# A nanobody against a KTSC domain, one mutation at a time

A tyrosine stands out on one β-strand of the KTSC domain-containing protein from Labrys, its broad ring flanked in the sequence by a small serine and a branched valine. Glutamates lie farther along the strand in both directions, so this short stretch of the target mixes aromatic, aliphatic and acidic chemistry.

Target sequence: MSHPSNSESYVIEISGAAVGIVVREPQARRFAFHAASRRFSRFDGMTFVGPRDAERYLSGQVARRLHSLLEELVA

Starting nanobody (VHH): QVQLVESGGGMVQPGGSLRLSCAASGFTLGSYDMSWVRRAPGKGPEWVSTIYRVGGSISYADSVKGRFTISRDNAKNTLYLQMNSLKPEDTALYYCARNTFSYDDMSRLHWGQGTQVTVSS

Predicted complex (target, then binder):
């Protein structure tokens, strides 16, 4: 069982709020995302090359959702 | 040099309460964002809560909102997690973590050794 102190970990923040963490276990190639909110639970377990990659991807998903909502309001 | 020592874990029945402590040494706790993270047997780590240095704002994972309260006592250089209405799924090793920035401005976690919380009848 891996101890977290032996892993590389980062908090993922979107718009100043923590949405989860990414963790790369020893000997792993990629970081796994662990969601902390229901809004991001569908992304739980996704893997990324680096913490910045995870942040960019998840930020993009928020932007895409907002765009869709604005389109519904304008229609 | 930088040390985080968690304590206050133990066995408790469902519905019970525990207060975890994290004694920090080698740095001023109030100068950093601080987090609690947990790892249940056979599962990956789960972020629980962060208390931010600026403004003292607080964030919680959905699974613990309304039941857990993060706080800090800067005079004692200690972080706390008050855990109420405990459930069997809260059984885990609980870690205190200091948030620091990496070279690309990501908030990296520096973890302690953990304190075991076991919720069972």
């Amino acid at each position: 069982m891996s101890h977290p102190s032996n892993s590389e970990s980062y908090v993922i923040e979107i718009s100043g709020a923590a949405v989860g963490i990414v963790v790369r276990e020893p000997q792993a190639r990629r970081f796994a995302f662990h969601a902390a909110s229901r809004r991001f639970s569908r992304f739980d377990g996704m893997t990324f090359v680096g913490p910045r990659d995870a942040e960019r991807y998840l930020s993009g998903q928020v932007a895409r959702r907002l765009h869709s909502l604005l389109e519904e309001l304008v229609a | 040099q930088v040390q985080l020592v968690e304590s206050g874990g133990g066995m408790v029945q469902p519905g019970g309460s525990l207060r975890l402590s994290c004694a920090a040494s080698g740095f001023t706790l109030g100068s950093y964002d601080m987090s609690w993270v947990r790892r249940a047997p056979g599962k990956g780590p789960e972020w629980v809560s962060t208390i931010y240095r600026v403004g003292g704002s607080i964030s919680y994972a959905d699974s613990v909102k309304g039941r857990f309260t993060i706080s800090r006592d800067n005079a004692k250089n200690t972080l706390y997690l008050q855990m109420n209405s405990l459930k069997p799924e809260d059984t885990a090793l609980y870690y205190c973590a200091r948030n620091t920035f990496s070279y690309d401005d990501m908030s990296r976690l520096h973890w302690g050794q953990g304190t075991q919380v076991t919720v069972s009848s």

Residues are numbered sequentially along each chain, with no antibody numbering scheme, which makes that target tyrosine Y10. All structures and binding outcomes here come from a predictive model, and none has been measured. Each round makes one mutation in the best design so far.

## CDR3 and CDR2 near target E13 and A18

Round 1 makes F101R in the nanobody's CDR3. The starting design has no reliable placement on the target, so F101 has no contacts to describe. The variant scores far above the start, and R101 is carried forward. The arginine forms a salt bridge with target E13, a charge pairing that phenylalanine cannot offer and that probably helps fix the binder's orientation.

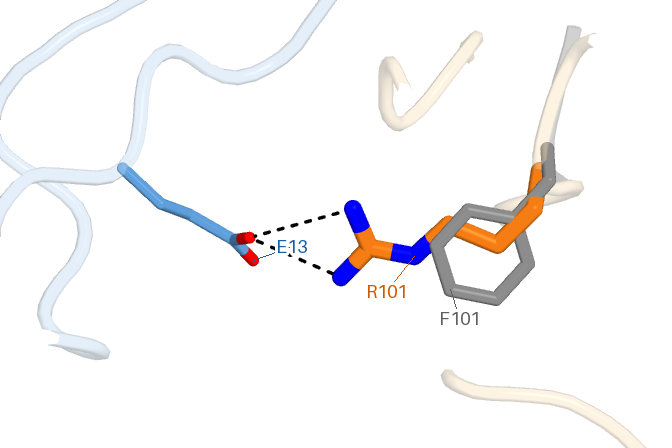
F101R beside target E13, with the old side chain gray, the new one orange and target residues blue. The close-ups each come from a single predicted structure, whose polar contacts are dashed; the discussion ignores those that don't recur across predictions.

Round 2 tries Y52F in CDR2, where the tyrosine hydrogen bonds to target E13. This is expected to reduce affinity, and the tyrosine stays. Phenylalanine only grazes target E13 and G16. Removing the hydroxyl likely leaves a bulky, nonpolar ring beside a carboxylate it cannot bond with.

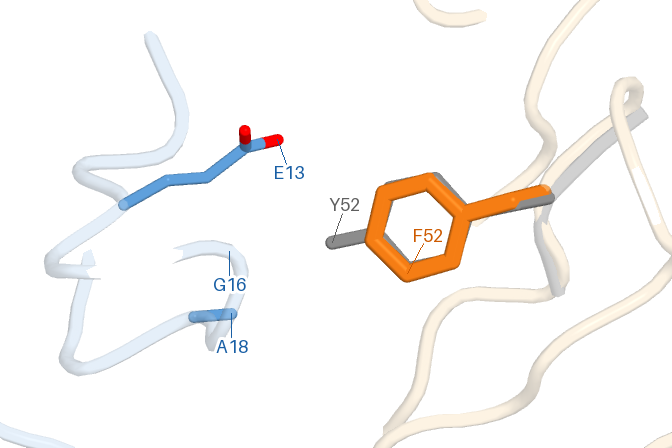
Y52F with target E13, G16 and A18.

In round 3, S59W replaces a CDR2 serine that brushes target A18. The result falls far below the best design so far, and the model can no longer place the nanobody with confidence. Tryptophan may simply need more room than this spot offers.

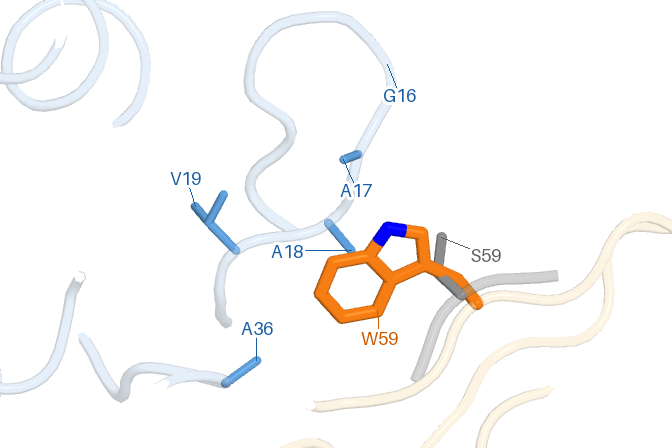
S59W with target G16, A17, A18, V19 and A36.

## CDR3 along the target strand

Round 4 makes L109I. Binder L109 shares a backbone hydrogen bond with target S9 and rests against S9 and V11. The mutation is expected to reduce affinity sharply. Isoleucine keeps those contacts and adds target Y10 and I21, but elsewhere binder P45 loses its contact with target V23, and binder D62 its hydrogen bond to the backbone of target R38. Moving the side chain's branch closer to the backbone may shift the whole nanobody, at a cost that the extra local packing does not repay.

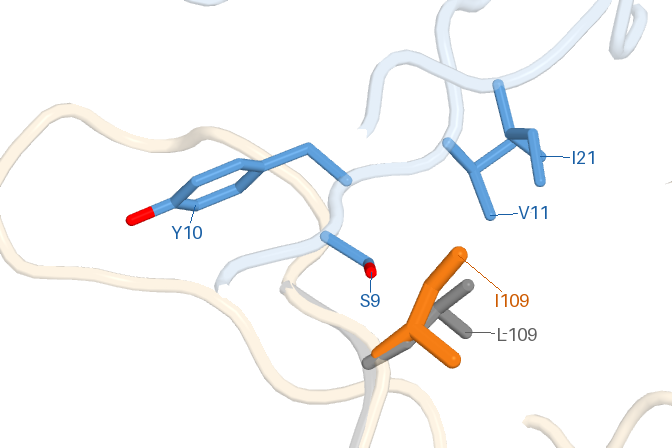
L109I with target S9, Y10, V11 and I21.

Round 5 introduces S107D at a serine whose backbone hydrogen bonds to that of target V11. It scores far below the best design so far, with no dependable binding pose. One plausible cause is the added bulk and negative charge next to a strand that already carries target E13.

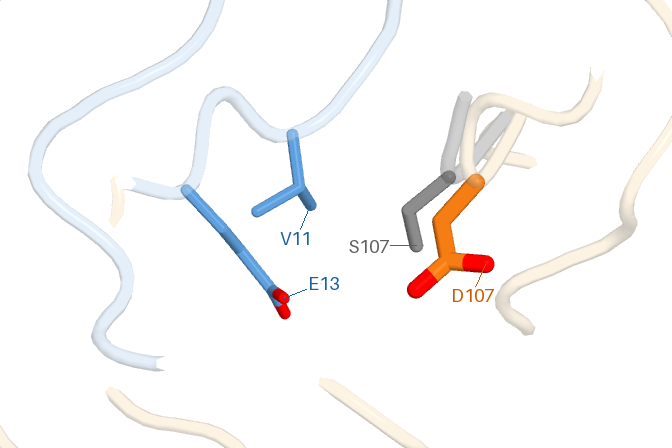
S107D with target V11 and E13.

Round 6 changes the same backbone-paired serine with S107F. A large reduction in affinity is expected, and the complex is again uncertain. Since an acid and an aromatic ring both fare badly, the shared problem may be size: close pairing of the backbones could require a small side chain.

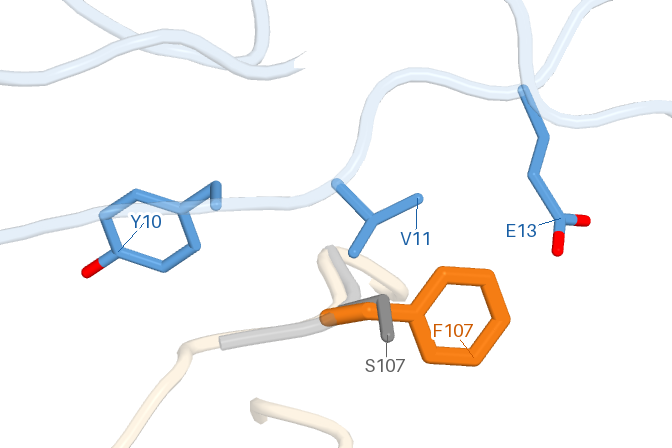
S107F with target Y10, V11 and E13.

In round 7, L109Y puts a tyrosine in place of the leucine lying against target S9 and V11. This variant scores far below the best design so far. The model settles on no clear arrangement, perhaps because the long, rigid side chain does not fit where leucine does.

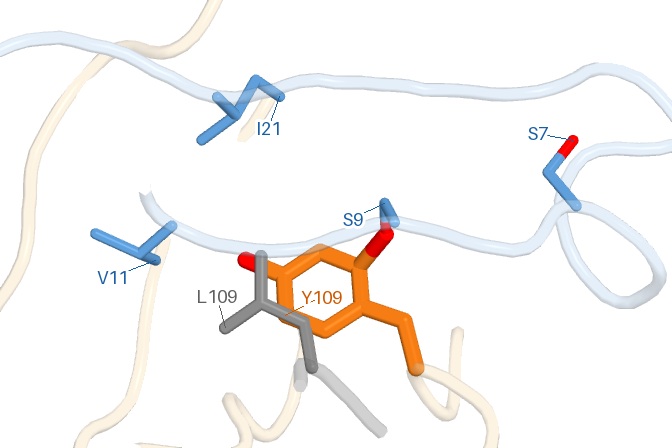
L109Y with target S7, S9, V11 and I21.

## CDR2 beside target E13

Round 8 makes Y52N, replacing the tyrosine that hydrogen bonds to target E13. The mutation is expected to enhance affinity, and N52 joins R101 in the best design so far. Asparagine makes no consistent contact with the target, so contacts alone do not explain the gain. Taken with Y52F, it suggests that a ring here carries a cost that tyrosine's hydroxyl partly offsets and a smaller polar residue avoids.

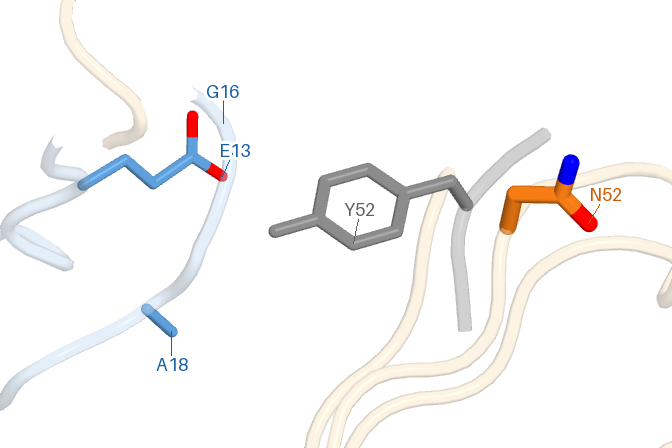
Y52N with target E13, G16 and A18.

## CDR3 around target V11 and Y10

Round 9 tests L109Q. In the updated design, the leucine still pairs with the backbone of target S9 and leans on V11. Glutamine scores far below it and leaves the pose unresolved. The two side chains are broadly similar in size, which points to a polar amide being a poor partner for the target's valine.

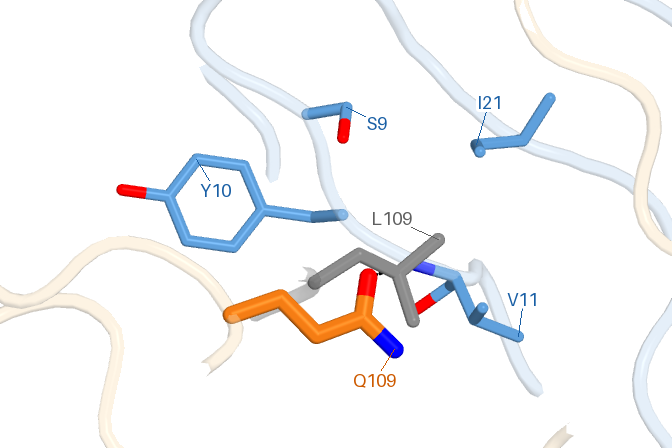
L109Q with target S9, Y10, V11 and I21.

Round 10 shortens that same V11-facing side chain with L109S. Affinity is expected to drop steeply, and no trustworthy pose emerges. Serine could in principle make the same backbone bond, but it probably lacks the nonpolar surface needed to support it.

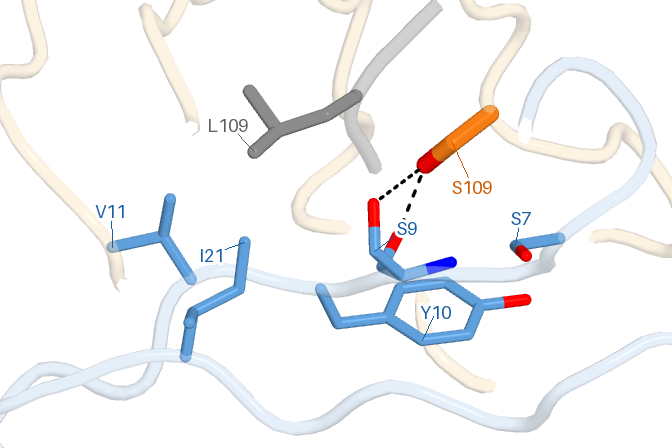
L109S with target S7, S9, Y10, V11 and I21.

In round 11, N99Y alters a CDR3 asparagine that has only glancing contact with target V11. The variant lands far below the best design so far and cannot be placed reliably. As at binder position 59, a light contact may not mean there is room for a large ring.

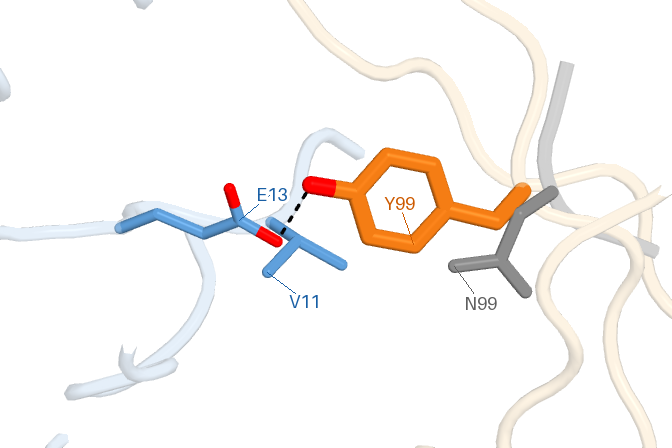
N99Y with target V11 and E13.

Round 12 makes R108V, where the binder's arginine lies against target E8 and Y10. This is expected to reduce affinity greatly. Valine still touches Y10 but loses E8, presumably because it has neither the reach nor the positive charge to engage that glutamate.

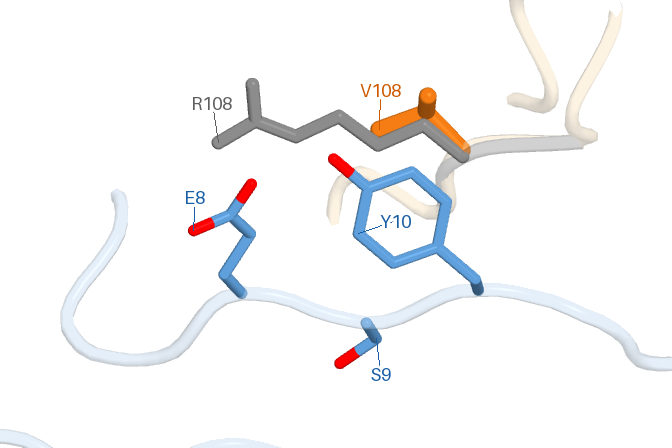
R108V with target E8, S9 and Y10.

Round 13 tries R108H at the same contact with target E8 and Y10. Histidine scores below arginine, though the drop is less severe than with valine. It too retains only Y10. Its flat, polar ring may mimic part of arginine's packing while falling short of E8, and R108 stays.

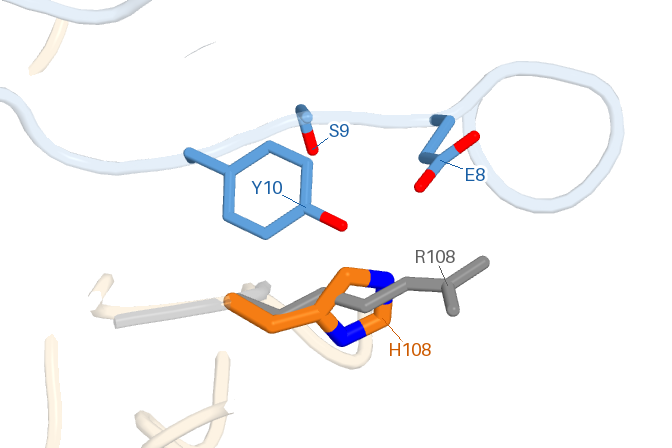
R108H with target E8, S9 and Y10.

## CDR3 at the target helix

Round 14 makes D105G, removing an aspartate side chain at a position that just reaches target R52. The variant scores above the best design so far, and G105 is kept alongside R101 and N52. Glycine's contact with R52 is equally faint, so no new interaction accounts for the result. Its flexible backbone may let the loop turn more easily, or shedding a negative charge may help near the acidic strand.

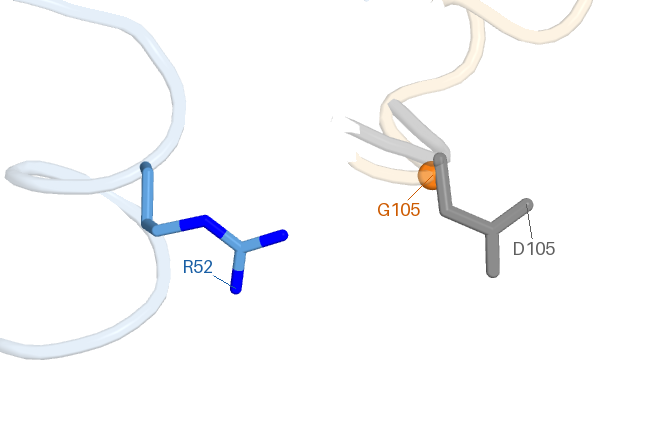
D105G with target R52.

In round 15, M106I replaces a methionine nestled against target Y10 on the strand and P51 and R52 on the helix. The change is expected to reduce affinity and is set aside. Isoleucine touches the same residues, leaving the cause unclear, though methionine's flexible, unbranched chain may fit between them more comfortably.

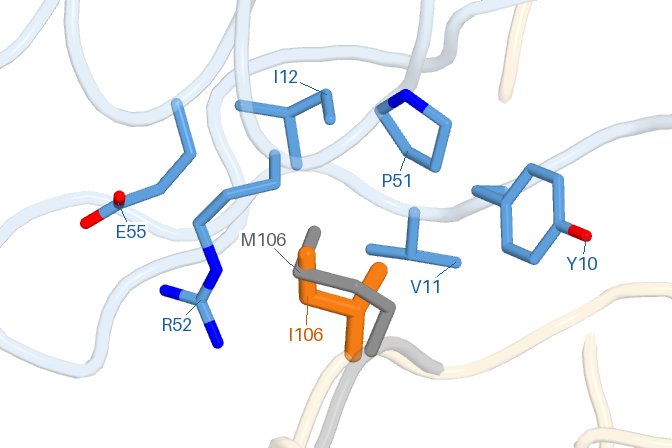
M106I with target Y10, V11, I12, P51, R52 and E55.

## CDR3 facing target V11 and R52

Round 16 makes L109F at the leucine that bonds to the backbone of target S9 and sits against V11. It scores far below the best design so far and yields no convincing pose. Phenylalanine is thoroughly nonpolar, so this position appears to depend on shape as well as hydrophobicity.

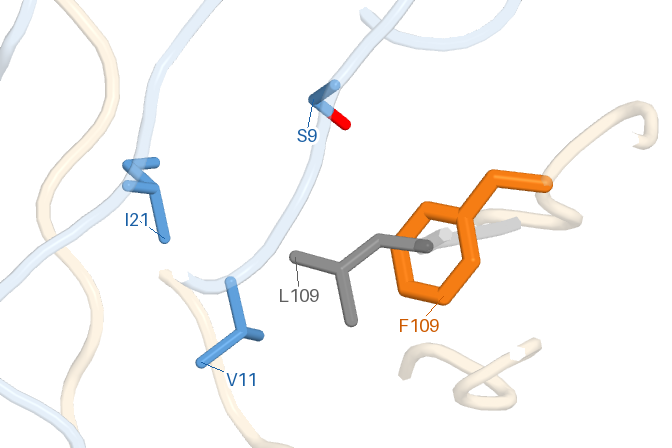
L109F laid onto the earlier design's pose, with target S9, V11 and I21.

Round 17 tries D104Y, at an aspartate whose backbone hydrogen bonds to target R52. Predicted affinity is about unchanged, and D104 stays. The tyrosine rests against R52 and binder S107 gains packing with target V11, but the salt bridge between binder R101 and target E13 disappears. The gains and losses may roughly cancel.

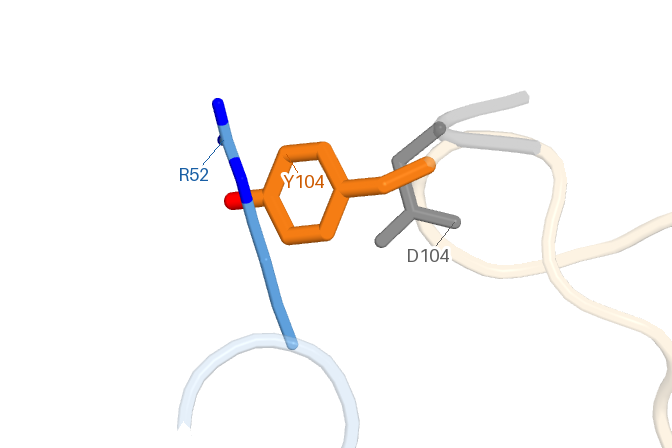
D104Y with target R52.

## The whole interface

The best design overall comes from round 14 and carries F101R, Y52N and D105G. It scores far above the start, and its interface is predicted with confidence.

Final sequence: QVQLVESGGGMVQPGGSLRLSCAASGFTLGSYDMSWVRRAPGKGPEWVSTINRVGGSISYADSVKGRFTISRDNAKNTLYLQMNSLKPEDTALYYCARNTRSYDGMSRLHWGQGTQVTVSS

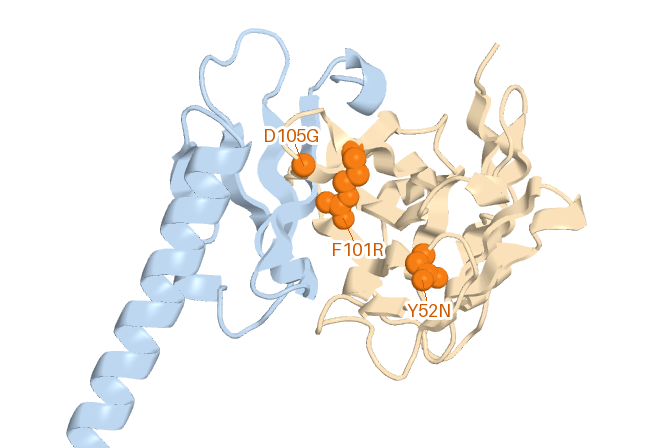
The final complex, with the target pale blue, the binder pale orange and side chains that differ from the start as orange spheres.

The predictions favor a binder that lays CDR3 along the target's strand, with the backbones of binder S107 and L109 bonded to those of target V11 and S9, respectively. Position 107 does best with a small serine. Position 109 strongly prefers leucine, which far outscores its isomer as well as the aromatic and polar replacements tried.

Around that core, the model favors arginines facing the strand's acids: in the final design, binder R101 forms a salt bridge with target E13, and binder R108 forms one with E8 while lying against Y10. A flexible methionine at binder 106 spans target Y10, P51 and R52. Glycine is preferred to aspartate at 105 and asparagine to a ring at binder 52, while 104 accepts either aspartate or tyrosine.

The framework also carries much of the modelled interface, although no mutation tests it directly. Binder P45 sits against target I21, V23 and H34, and binder W47 against A18, I21 and A36. Binder A61 and D62 meet the target loop from A36 to R38, and binder R39 pairs with target E25. Binder Y95 and W111 cover target P4, with W111 also hydrogen bonding to S9.

The predictions argue against large rings at binder 59, 99, 107 and 109, an acid at 107, and β-branched replacements at 106, 108 and 109. They favor close backbone pairing, a leucine against target V11, and long, positively charged side chains that reach the glutamates on either side.